Substitutions in a minibinder against a HicB family antitoxin

The target was a bacterial type II toxin-antitoxin system HicB family antitoxin.

Target sequence: MNQFTAIIKKEGDWWIGWVEEVPGANAQERTKEELLASLQEAVRDILEIRREEARKQVEGNYEEVPLAV

Starting binder sequence: SEAEERTASIVSELIALGARVQALISIAKADPNVSLEEVLEPLYGISKEYQRLLKQIREGKGLDLAKIRKELDELQEALDDAYKWVAKESQ

Predicted complex (target, then binder):
Amino acid sequence: MNQFTAIIKKEGDWWIGWVEEVPGANAQERTKEELLASLQEAVRDILEIRREEARKQVEGNYEEVPLAV
Amino acid sequence: SEAEERTASIVSELIALGARVQALISIAKADPNVSLEEVLEPLYGISKEYQRLLKQIREGKGLDLAKIRKELDELQEALDDAYKWVAKESQ
Repeated sequence: MNQFTAIIKKEGDWWIGWVEEVPGANAQERTKEELLASLQEAVRDILEIRREEARKQVEGNYEEVPLAV
Repeated sequence: SEAEERTASIVSELIALGARVQALISIAKADPNVSLEEVLEPLYGISKEYQRLLKQIREGKGLDLAKIRKELDELQEALDDAYKWVAKESQ
């Protein structure tokens, strides 16, 4: 199971944060719970978009192989 | 195909826009002359539209690429305006 690391911080009335491993997965929200939900959704969306784009660029037969790191 | 290339370009630019939002927050946070709260107010709207576009692209069916391109360009302009505002406050 992949883990992602979010950096979050309260700034005044805002919670801001981003996911270290995923460029573009950042958000700001009024509560910590909202921020974490937004970051989770951003990660899911970005990763699924990137996977689909990669598959679309492949011609012919291919394999998808999970890599443990 | 041309549609696949347009989608890939939109995706690349959209993710880069997300990174630009994060960069602006970092710039504003590091600058004592800039009110981070005042930057976060307009960025919240930009971030919500960014998230909506990501989700729309992830869901993948019936995408209107011309409309998405227009919405992305509008977000870029809004973010450019936010960058200009921060630069002005920094002076």

All complexes were computer models, and the binding outcomes drawn from them were predictions rather than measurements.

The first design carried G18I in binder helix 1, where Gly18 had only grazed target Gly24 and Asn26. With G18I, the binder was predicted to hold the target more firmly, and this became the running best. Ile18 packed against both residues, probably filling space that glycine left empty. Binder Ile15 also met target Pro23 and Gly24, although Gln22 and Lys29 of the binder lost some packing.

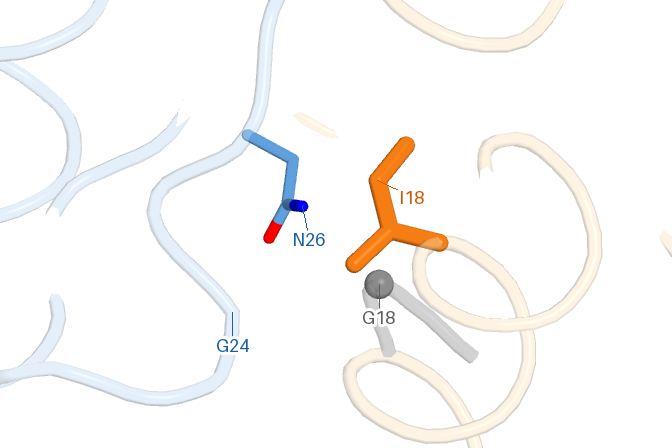
G18I beside target Gly24 and Asn26, with the old side chain gray, the new one orange and target residues blue. Dashes in these pictures mark polar contacts in a single prediction; the text counts only contacts that most of the models share.

K55R, in helix 2, replaced a lysine that now lightly touched target Glu41 and Asp45. Its predicted effect on binding was strongly unfavorable. Arg55 formed a salt bridge with Glu41, so the contacts did not explain the loss.

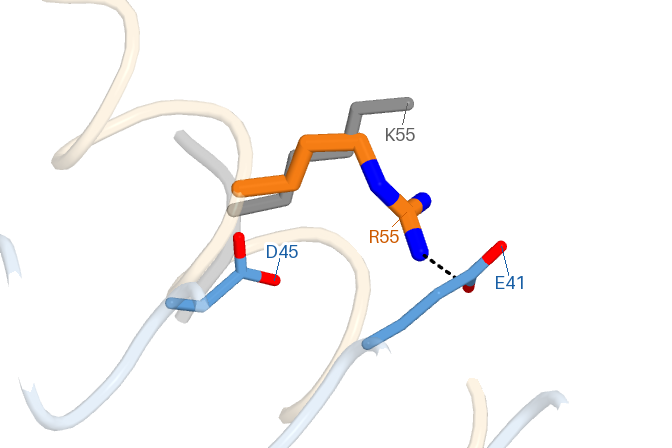
K55R with target Glu41 and Asp45.

I25M altered a helix 1 residue that rested against target Gln28. The modeled complex stayed about as strong, and Ile25 was retained. Met25 reached target Ile16 as well, while target Gln28 gained a backbone hydrogen bond with binder Leu40 and lost its bond to binder Ser47. These changes may have offset each other.

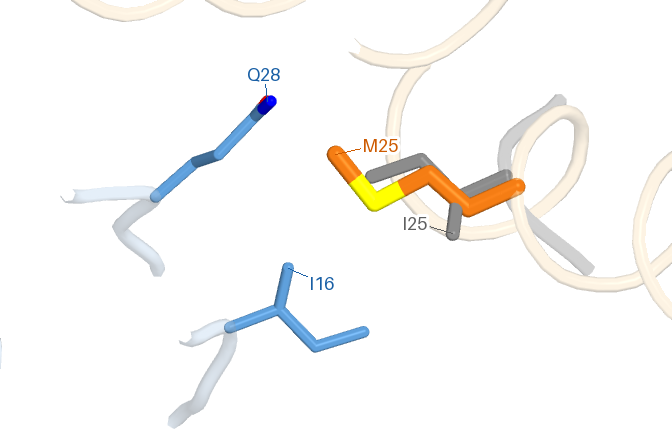
I25M with target Ile16 and Gln28.

K29R exchanged a helix 1 lysine that formed a salt bridge with target Glu11 and lay near the like charge of target Lys9. With arginine, the binder was expected to hold the target far less firmly. It could not be placed reliably, suggesting that positive charge alone was insufficient here.

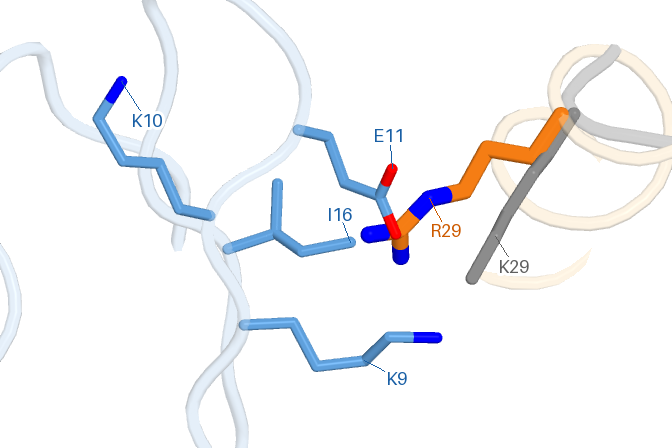
K29R laid onto the earlier design's pose, with target Lys9, Lys10, Glu11 and Ile16.

K55Y returned to the binder lysine at the edge of target Glu41 and Asp45. The computed effect on binding was strongly unfavorable. Tyr55 merely brushed Asp45. Since arginine had also fared badly, this position may have had little tolerance for bulkier groups.

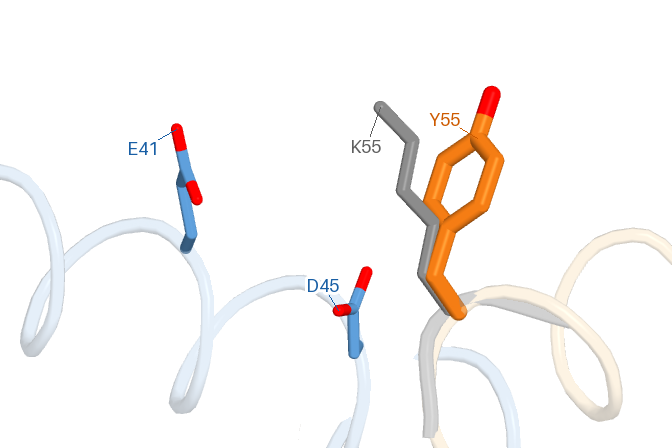
K55Y with target Glu41 and Asp45.

Y50D replaced a helix 2 tyrosine that was hydrogen-bonded to the backbone of target Gly24. Owing to this substitution, the modeled complex weakened. Asp50 made no consistent contact, probably because it was too short to reach that loop.

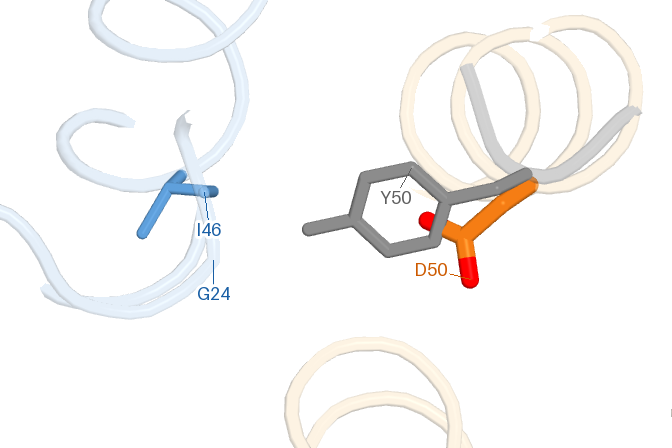
Y50D with target Gly24 and Ile46.

I18R put a charged side chain where binder Ile18 lay against target Gly24 and Asn26. The binder was predicted to hold the target much less firmly. No dependable binding arrangement emerged. Taken with the glycine comparison, this suggested a preference for a moderately sized nonpolar side chain.

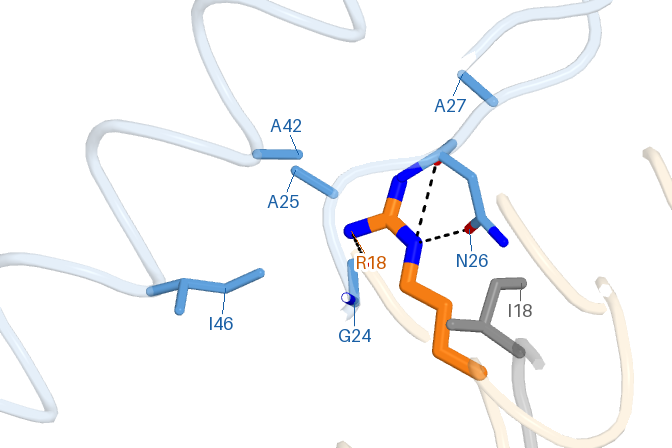
I18R with target Gly24, Ala25, Asn26, Ala27, Ala42 and Ile46.

Y44V shortened a helix 2 residue that contacted target Trp14 and Glu29. The prediction for binding was neutral, and Tyr44 was kept. Val44 packed against target Trp14 and Gln28, while binder Ile25 left Gln28 and binder Glu41 lost its salt bridge to target Arg30. Contact with Trp14 apparently did not require a ring.

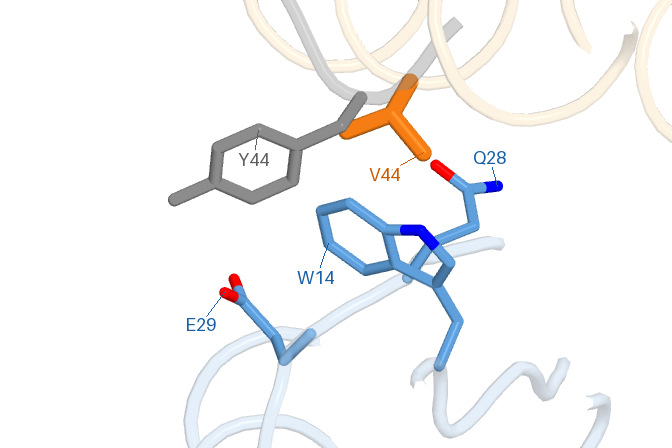
Y44V with target Trp14, Gln28 and Glu29.

K29A trimmed the binder lysine that paired with target Glu11. As a result, the modeled complex weakened greatly. Ala29 had no persistent contact with the target. Loss of the salt bridge was a plausible cause, although the arginine result implied that lysine's shape or flexibility mattered too.

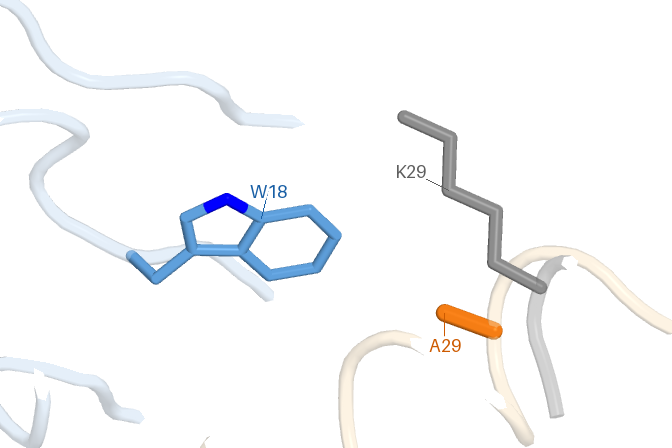
K29A with target Trp18, the old binder laid onto the new pose.

L36V changed a helix 2 leucine that leaned on target Glu11. With valine, the binder was expected to hold the target far more weakly. Its placement became uncertain, leaving no contacts to interpret. Valine's shorter reach or lower helix propensity may have been responsible.

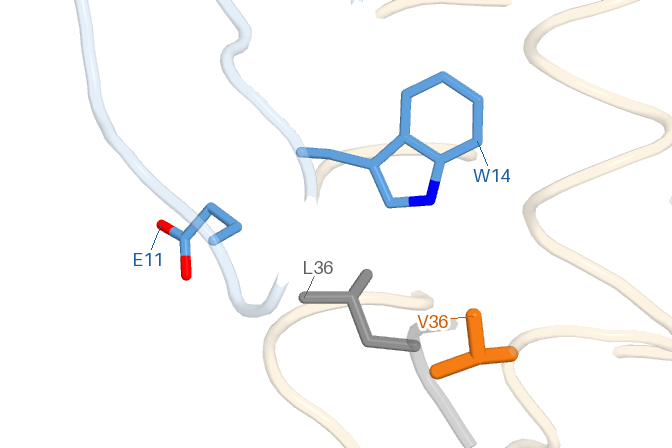
L36V laid onto the earlier design's pose, with target Glu11 and Trp14.

L54K introduced a charge in helix 2, where Leu54 touched target Ile46. The predicted effect on binding was strongly favorable, and the design with G18I and L54K became the running best. The binder shifted, and Lys54 lay against target Ala42, Asp45 and Ile46. Binder Leu40 and Tyr44 gained backbone hydrogen bonds with target Gln28, and binder Gln51 bonded to target Glu41, while binder Val11 and Ile15 lost their packing. Lysine's hydrocarbon stem and positive tip probably suited this partly nonpolar, partly acidic helix, although Lys54 formed no salt bridge.

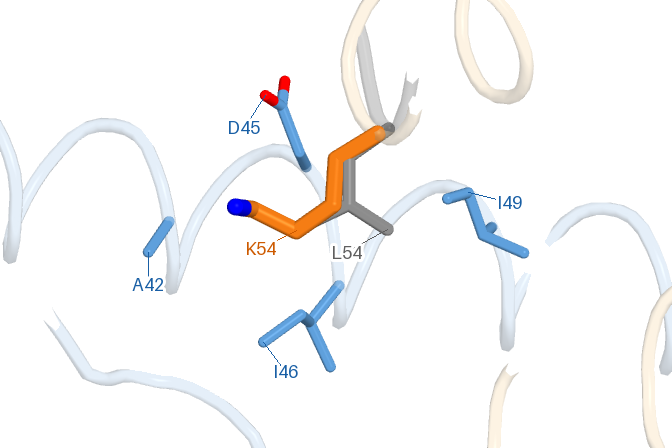
L54K with target Ala42, Asp45, Ile46 and Ile49.

Y44F removed the hydroxyl from binder Tyr44, which now packed against target Trp14 and Gln28 and shared a backbone hydrogen bond with the latter. The complex was predicted to remain about as strong, and the substitution was not adopted. Phe44 preserved these contacts, so the hydroxyl appeared dispensable.

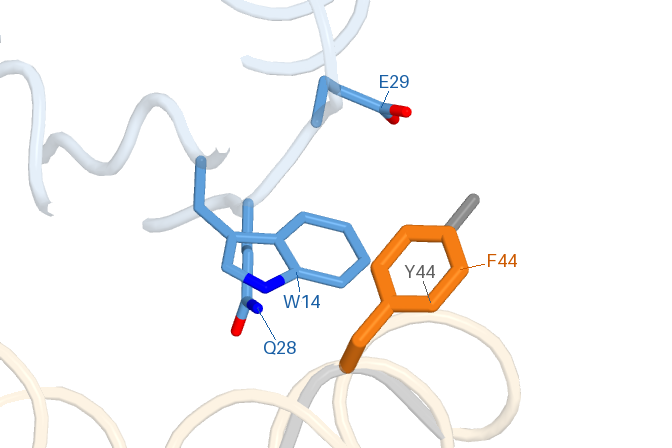
Y44F with target Trp14, Gln28 and Glu29.

R69M, in helix 3, replaced an arginine that formed a salt bridge with target Glu53 but sat against the positive target Arg50. With methionine, the modeled binder held the target about as firmly, and Arg69 stayed. Met69 contacted target Ile49 and Glu53, binder Leu72 met Ile49, and binder Gln76 hydrogen-bonded to Arg50. New contacts and reduced repulsion may have balanced the lost salt bridge.

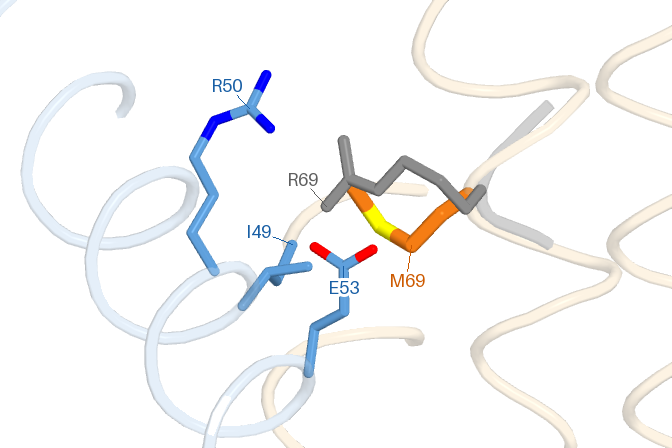
R69M with target Ile49, Arg50 and Glu53.

E37Q removed the charge from a helix 2 glutamate hydrogen-bonded to target Trp14. The computed effect on binding was neutral, leaving the running best unchanged. Gln37 only skimmed target Asp13 and Trp14, and binder Leu36 lost contact with target Glu11. Less negative charge near Asp13 perhaps compensated.

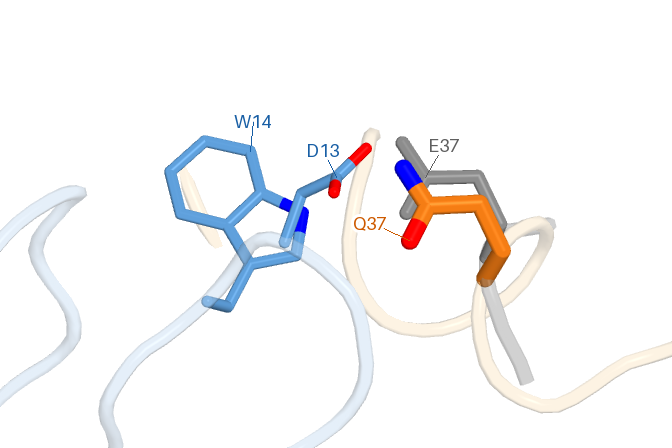
E37Q with target Asp13 and Trp14.

I57M altered a helix 2 residue packed against target Ile49. The modeled complex held much as before, and Ile57 was retained. Met57 made the same contact, suggesting that either nonpolar side chain served.

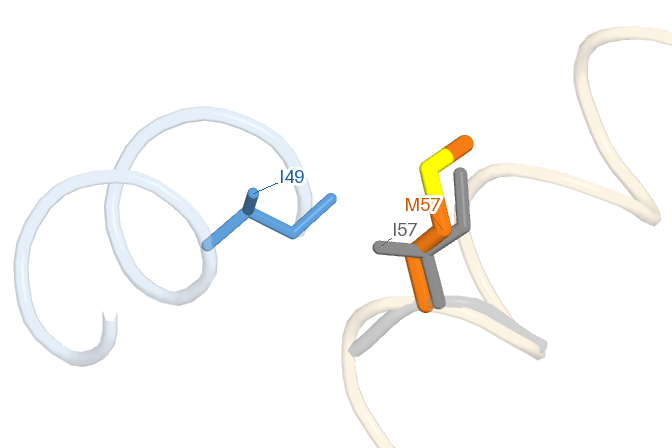
I57M with target Ile49.

K67E reversed the charge of a helix 3 residue that had no lasting target contact. The binder was predicted to hold the target about as firmly, and Lys67 was kept. Glu67 likewise stayed clear of the target, which probably explained the indifference.

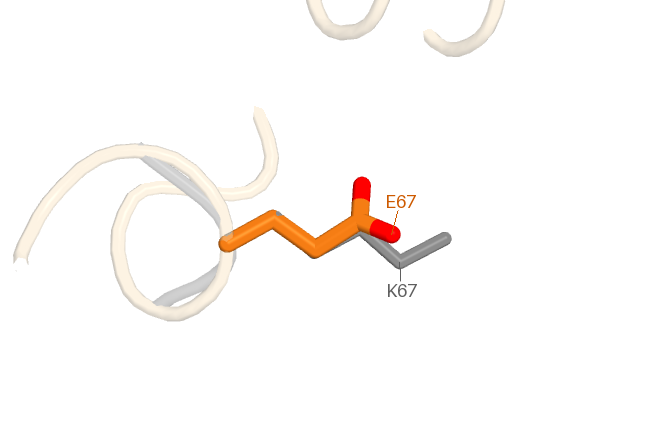
K67E, with no target residue close enough to be drawn.

The best design overall combined G18I and L54K. It was predicted to bind far better than the starting binder, and its interface was modeled with confidence.

Final binder sequence: SEAEERTASIVSELIALIARVQALISIAKADPNVSLEEVLEPLYGISKEYQRLKKQIREGKGLDLAKIRKELDELQEALDDAYKWVAKESQ

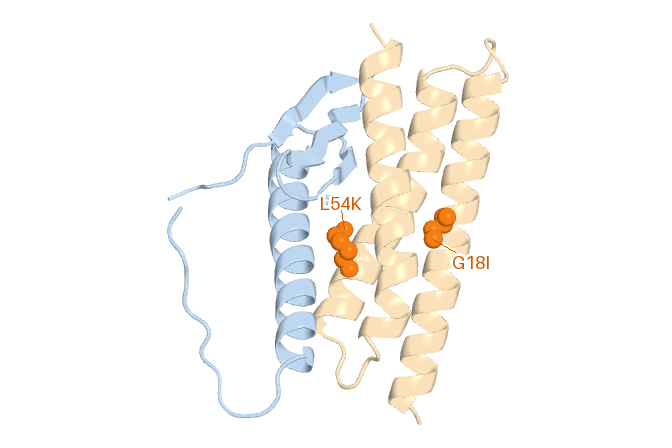
The final complex, with the target pale blue, the binder pale orange and the G18I and L54K side chains as orange spheres.

The predictions favored a binder whose helix 2 spanned the target's strands and helix. Binder Leu36, Leu40 and Tyr44 supplied nonpolar packing around target Glu11, Trp14 and Gln28, and binder Tyr50 reached the backbone of target Gly24. Along the target helix, binder Gln51, Lys54 and Arg58 offered polar or positive groups near Glu41 and Asp45, while binder Ile57 covered Ile49. Helix 3 added largely untested contacts, including binder Tyr83 against target Ile16 and Trp18, and binder Asp73 paired with target Arg50.

The preferred binder side chains were isoleucine at 18, leucine at 36, tyrosine at 50 and lysine at 29, 54 and 55, although positions 18, 29 and 55 were examined before the binder shifted and were not among its final contacts. Positions 25, 37, 44, 57, 67 and 69 tolerated the substitutions tried. The predictions argued against shortening residues 29, 36 or 50, against tyrosine at 55, and against arginine at 18, 29 or 55, even where it preserved the charge.